Side-chain changes in a minibinder for a Fis-like protein

The target is a putative Fis-like DNA-binding protein from Xanthomonadales, possibly a single domain of it. Its site is mostly helical and mixes nonpolar side chains and a tyrosine with arginines and acidic residues.

Target sequence: MSVAPSLDRSPEPTRSESTLRDAAVRVVRRYLQDLNGTECNDLYSLMLRQVERPVLEEALRHCAGNLTRTSELLGMNRATLRKKLDELGITH

Starting minibinder, 82 residues: SAEALLRRLQSLIDSGEVISIPEFVRLAREAIEAARQEPDPERKKRFIHLLWQFIAVANLAEPDPPPIYEELRRQVHEVAAQ

Predicted starting complex, target first:
């Protein structure tokens, strides 16, 4: 949907600061500041889990709980999907 | 107990479960107090790290958070400096 040109510009966002991109930048920046140099090995998974859960839940709901159809919709193999659902505690 | 609180925080962070702002503030305050009173330096570090994760996740869910979020961050920094 949105374009990511070399110049970072968003000419048409509503006057909201809460685009997904802007929120991710703001949250990551603040988290790293709060850590204040403490070693960190969890940033990637921490951030992606927050988006991953609603995506998986909506895909599963769209497919009426059918794991095969859900995995095809998501573009991942079924075993990977099952592992992610188990790790996130999503009933399937 | 402190261990139960740690498990609750970790579960919320790992799951991406949505909670209300009042519940977030309540849990954050409990965790800050637990960290303040924690005698084991390693467990205290774990509390502080989980608090930063918890606050980060809450900020992602609430792009225009109420001022209490900044106060919570200040308190975590205070505990970490002890």
């Amino acid at each position: 949907m949105s374009v990511a040109p070399s110049l970072d510009r968003s000419p048409e966002p509503t006057r909201s600061e809460s685009t997904l991109r802007d929120a991710a930048v703001r949250v990551v920046r603040r988290y790293l500041q709060d850590l204040n140099g403490t070693e960190c090995n969890d940033l990637y998974s921490l951030m992606l889990r927050q988006v991953e859960r609603p995506v998986l839940e909506e895909a599963l709901r769209h497919c009426a709980g059918n794991l095969t159809r859900t995995s095809e919709l998501l573009g991942m193999n079924r075993a990977t999907l099952r592992k992610k659902l188990d790790e996130l505690g999503i009933t399937h | 107990s402190a261990e139960a609180l740690l498990r609750r925080l970790q579960s919320l962070i790992d799951s991406g479960e949505v909670i209300s702002i009042p519940e977030f503030v309540r849990l954050a305050r409990e965790a800050i107090e637990a960290a303040r009173q924690e005698p084991d330096p390693e467990r205290k570090k774990r509390f502080i790290h989980l608090l930063w994760q918890f606050i980060a996740v809450a900020n992602l869910a609430e792009p225009d958070p109420p001022p209490i979020y900044e106060e919570l961050r200040r308190q975590v920094h205070e505990v970490a400096a002890q």

Nothing here is measured; all structures and binding effects are computed predictions. Each trial alters the working design, the best so far, and is compared with it. Residues belong to the binder unless marked as the target's.

1. What does V57->N do in helix 3? Predicted binding is weaker, so valine stays. V57 rests against target L46 and Q50, whereas the asparagine variant cannot be placed reliably. A polar amide is probably a poor partner for the leucine.

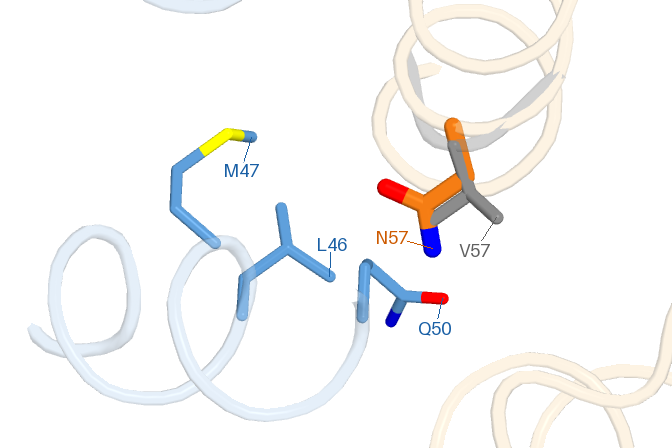
V57->N overlaid on the earlier pose near target L46, M47 and Q50, with the old side chain gray, the new one orange and target residues blue. These views use one predicted model apiece and draw its polar contacts as dashes; a bond that most other predictions lack is treated as absent in the text.

2. How does the loop substitution G16->A fare? It comes out ahead in the prediction and is kept. Glycine only grazes target Q50 and R53; alanine nestles against both and against target R49. Its methyl group seems to fill a small gap.

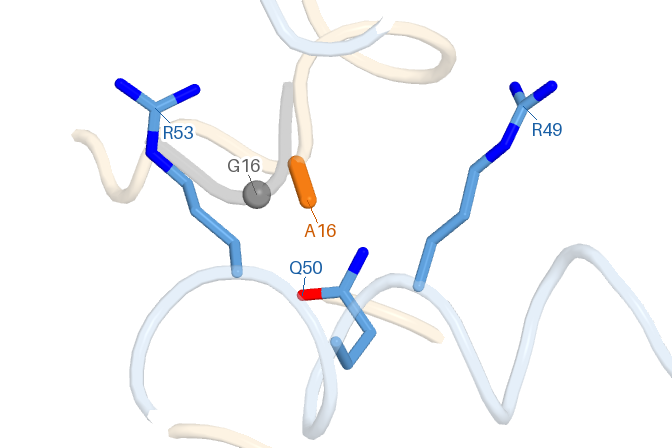
G16->A beside target R49, Q50 and R53.

3. What about V57->H/L60->Y/R73->Y, in helices 3 and 4? This variant is expected to be a much weaker binder and is dropped. In the working design, V57 and L60 cover target A23, V27, L46 and Q50, while R73 forms a salt bridge with target D34. No dependable pose emerges for the variant. The rings may be too bulky, but none can be blamed individually.

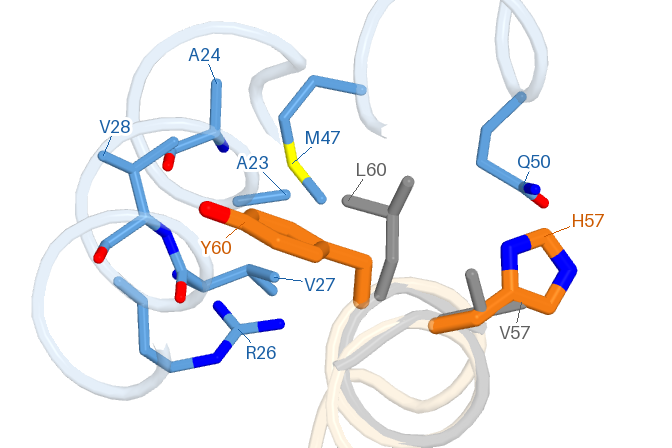
L60->Y and V57->H overlaid on the earlier pose, with target residues including A23, V27, M47 and Q50.

4. What follows from D14->E/H49->Y/R73->V, spread over three helices? The predicted effect is negative, and none is kept. Position 14 trades its salt bridge with target R49 for a backbone hydrogen bond, and V73 loses the bridge to target D34. Y49 retains a hydrogen bond to target D42 and adds packing there and on target L35. The lost charge pairs may outweigh that gain.

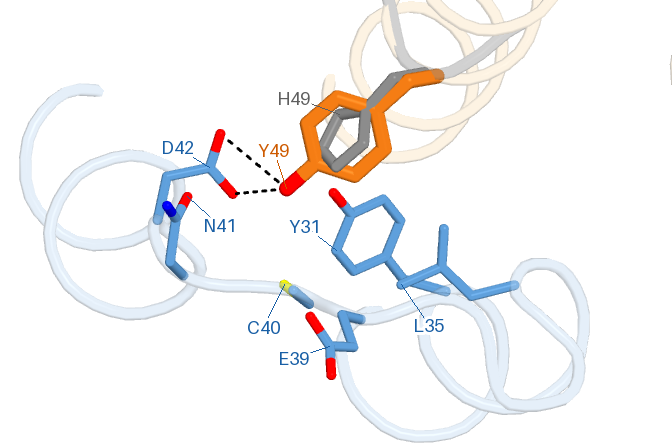
H49->Y among target residues including Y31, L35 and D42.

5. How does I13->F/E17->R/A56->S compare? Predicted binding is far weaker, so the working design stands. Beforehand, I13 in helix 1 brushes target L46, R49 and Q50, loop residue E17 brushes target R53, and A56 in helix 3 sits against target Y31. The variant's placement is uncertain, leaving crowding, charge repulsion and a buried hydroxyl all possible.

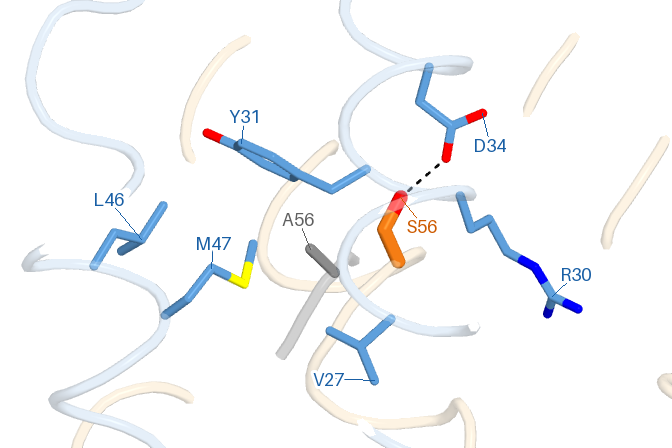
A56->S with target Y31 and neighbors including V27 and L46.

6. What happens with W52->F in helix 3? The design is expected to be a stronger binder, and F52 carries forward. The smaller ring still lies against target Y31 and D34 but gives up target L35. It may fit more comfortably, though the contacts alone do not explain the gain.

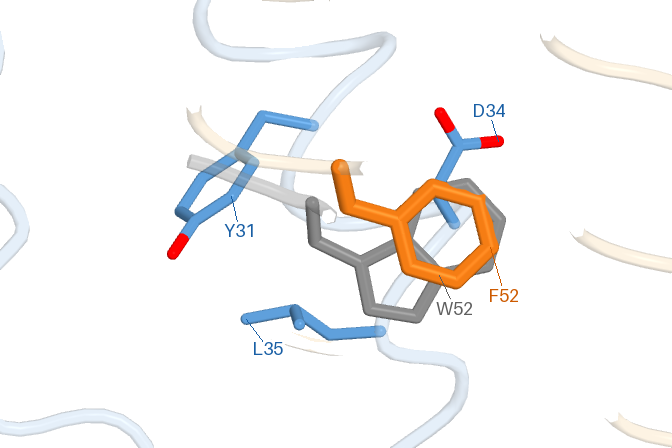
W52->F beside target Y31, D34 and L35.

7. What comes of V18->P/Q53->K, in the loop and helix 3? The predicted effect is positive, and both join the working design. K53 preserves the packing against target Y31 and L46 and turns a hydrogen bond with target D42 into a salt bridge. Lysine's long hydrocarbon stem and charged tip plausibly suit those neighbors. P18 newly skims target R53 and may stiffen the loop, so credit cannot be assigned.

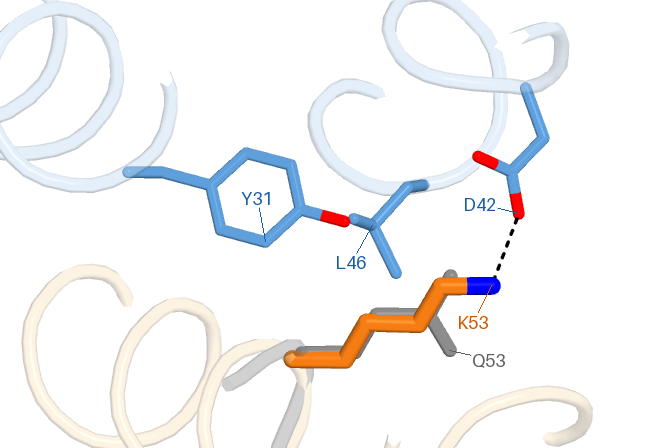
Q53->K beside target Y31, D42 and L46.

8. Where does E17->S/A56->V land? It comes out far behind in the prediction and is discarded. Serine mostly loses the packing E17 now makes with target R53. V56 reaches beyond target Y31 to target V27 and L46, yet V57 loses that leucine and I13 loses a backbone hydrogen bond to target R49. The branched side chain may wedge the surfaces apart, though it is not tested alone.

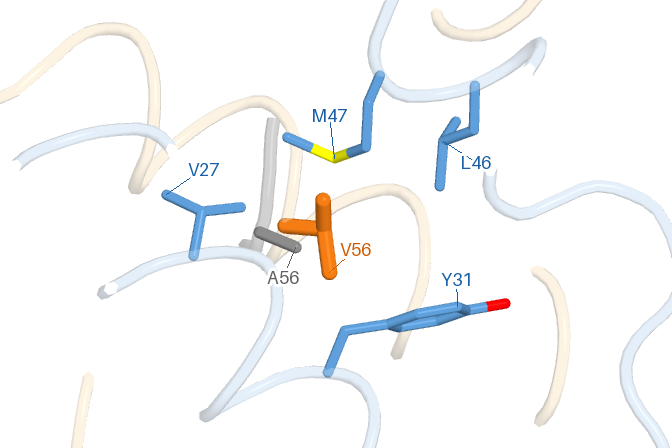
A56->V amid target V27, Y31, L46 and M47.

9. What is the effect of D14->P/E17->D/R73->E? Predicted binding is much weaker, and all three are rejected. The original residues bridge to target R49, lean on target R53 and bridge to target D34, respectively; the variant has no trustworthy pose. Proline could distort helix 1, and E73 could repel target D34.

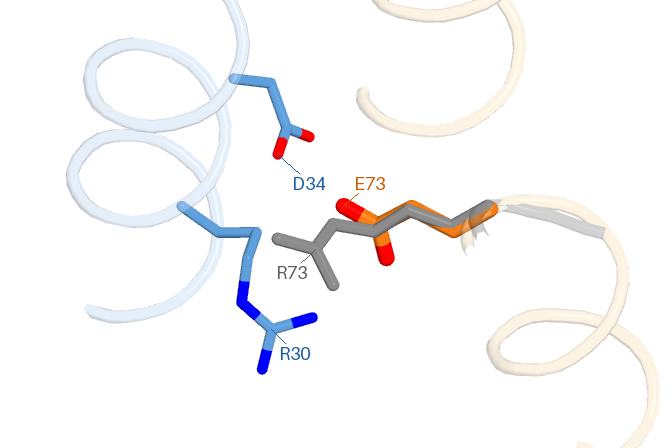
R73->E overlaid on the earlier pose near target R30 and D34.

10. How does the loop respond to A16->E? The predicted effect is strongly negative, so alanine remains. Its snug contact with target R49, Q50 and R53 gives way to an uncertain placement. Despite the nearby positive charges, this spot apparently has room for a methyl group but not a long, charged side chain.

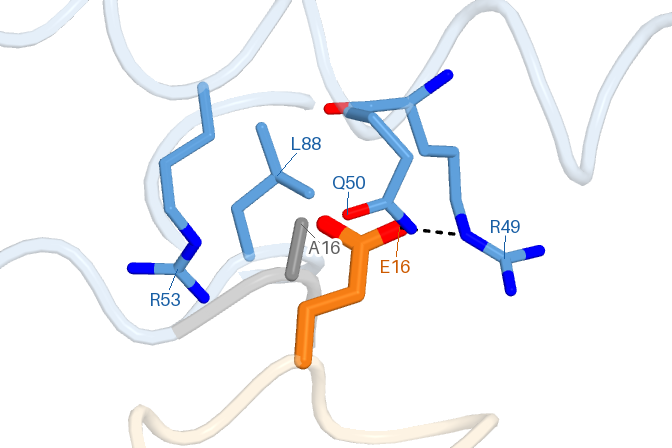
A16->E with target R49, Q50, R53 and L88.

11. What does E17->M/N59->Q/P65->E bring? Predicted binding is stronger, and all three are adopted. M17 lies along target R53 as glutamate does, while the longer Q59 in helix 3 turns a glancing touch on target V27 into packing. Loop position 65 makes no lasting contact either way. Elsewhere, P63 gains target A23 and R73 stops packing against target D34. Better coverage of target A23 and V27 may explain the result, but no substitution is isolated.

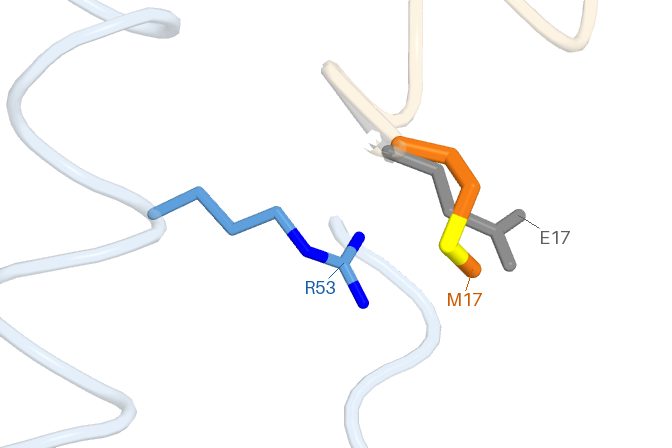
E17->M beside target R53.

12. Does S15->T in helix 1 change anything? Predicted binding is about the same, and serine stays. Threonine keeps the backbone hydrogen bond to target R53 and reaches target L88, but D14 loses its salt bridge with target R49. The two effects may cancel.

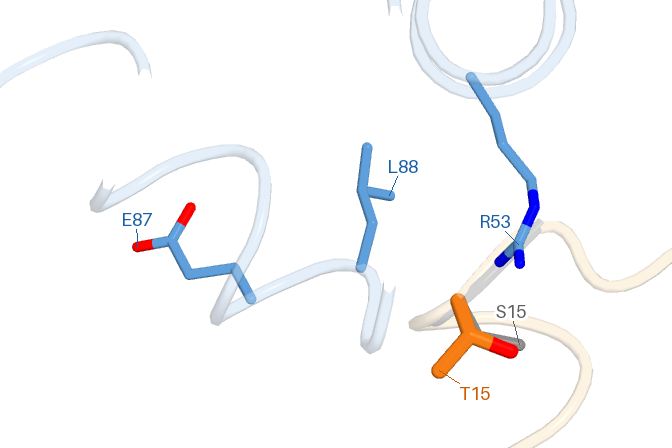
S15->T near target R53, E87 and L88.

13. And V57->A? It comes out behind in the prediction and is set aside. Alanine scarcely reaches target L46 and Q50, and M17 slips off target R53. Together with trial 1, this suggests that position 57 needs both valine's size and its nonpolar character.

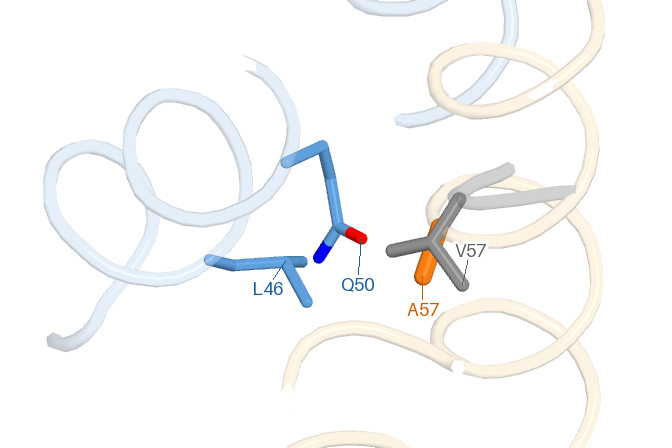
V57->A beside target L46 and Q50.

14. How do S15->T/I48->V/V57->A behave together? The variant is expected to be a weaker binder and is not retained. T15 adds target L88, but A57 loses valine's packing, and P18 replaces M17 against target R53. Position 48 in helix 3 has no consistent target contact before or after. Given trial 13, A57 is the likeliest cause.

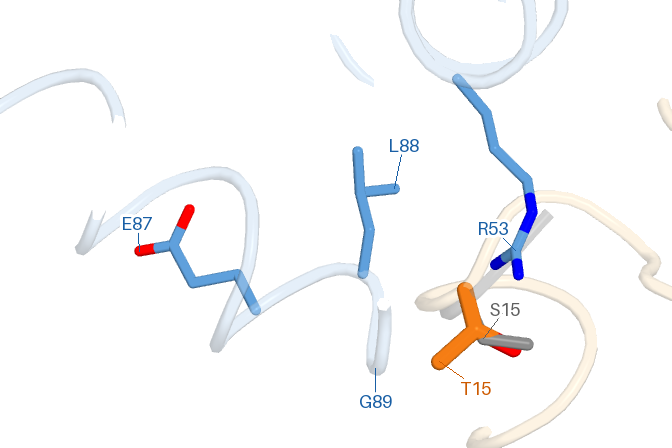
S15->T with target R53, E87, L88 and G89.

15. What about just S15->T/V57->A? The predicted effect is negative, leaving the working design unchanged. T15 again meets target L88, while A57 draws away from target L46 and Q50 and M17 loses target R53. The added contact apparently cannot make up for the missing valine.

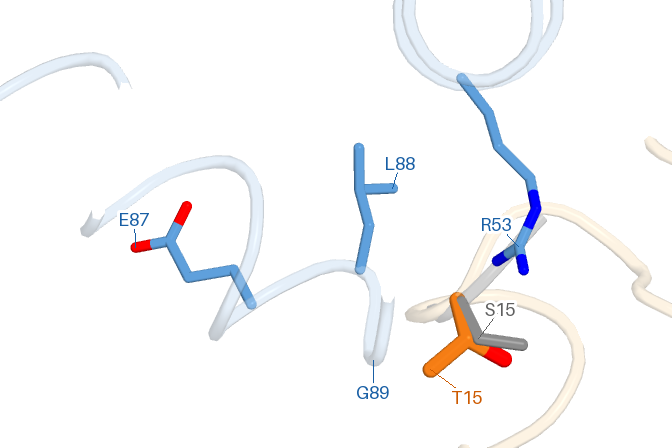
Target R53, E87, L88 and G89 around S15->T.

16. What results from D14->Q/P63->E? Predicted binding is far weaker, and neither is kept. Neutral Q14 holds the backbone hydrogen bond to target R49 but loses the salt bridge, and loop residue E63 leaves target A23. Q59 and L60 lose target V27 and A24, respectively, while E65 replaces E70 as the salt-bridge partner of target R30. Since trial 12 tolerates losing the D14 bridge, disturbed packing around position 63 may matter more.

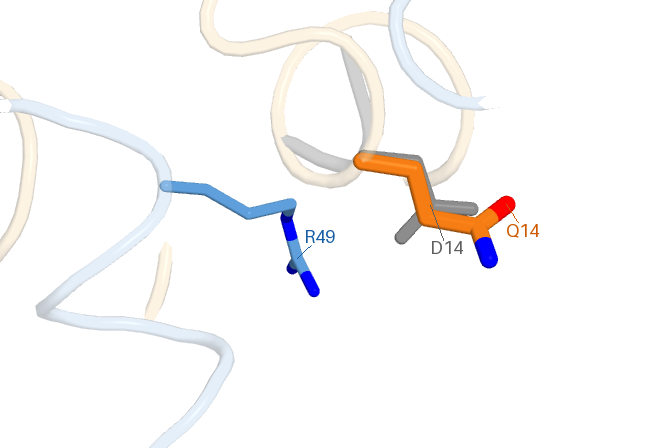
D14->Q beside target R49.

The best design overall comes from trial 11 and carries G16->A/E17->M/V18->P/W52->F/Q53->K/N59->Q/P65->E. It is expected to be a much stronger binder than the start, and its interface is modelled with confidence.

Final sequence: SAEALLRRLQSLIDSAMPISIPEFVRLAREAIEAARQEPDPERKKRFIHLLFKFIAVAQLAEPDEPPIYEELRRQVHEVAAQ

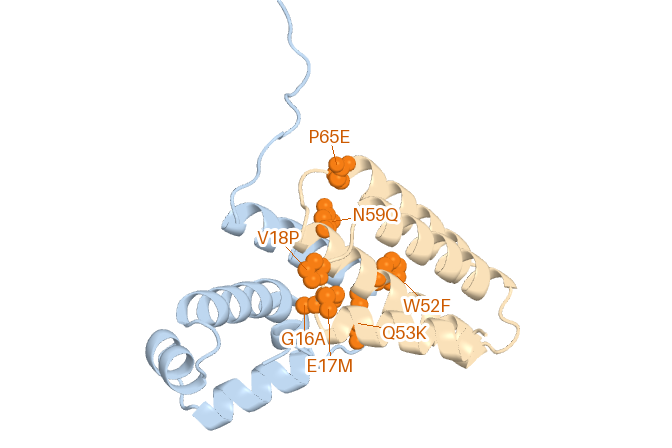
The final complex, with the target pale blue, the binder pale orange and side chains that differ from the start as orange spheres.

The predictions favor a closely fitted helix 3: phenylalanine at 52 and alanine at 56 against target Y31, valine at 57 against target L46 and Q50, and leucine at 60 across target A23, A24, V27 and M47. K53 pairs with target D42 and Q59 reaches target V27, although each is tested only alongside other substitutions.

Around this core, they favor alanine at 16, a long side chain at 17 along target R53, and proline at 63 against target A23. Complementary charges complete the interface, with D14, E70 and R73 facing target R49, R30 and D34, respectively. The clearest things to avoid are glutamate at 16 and a smaller or polar residue at 57. Combined trials also caution against extra bulk at 56, 57 or 60, an acid at 63, and replacing R73.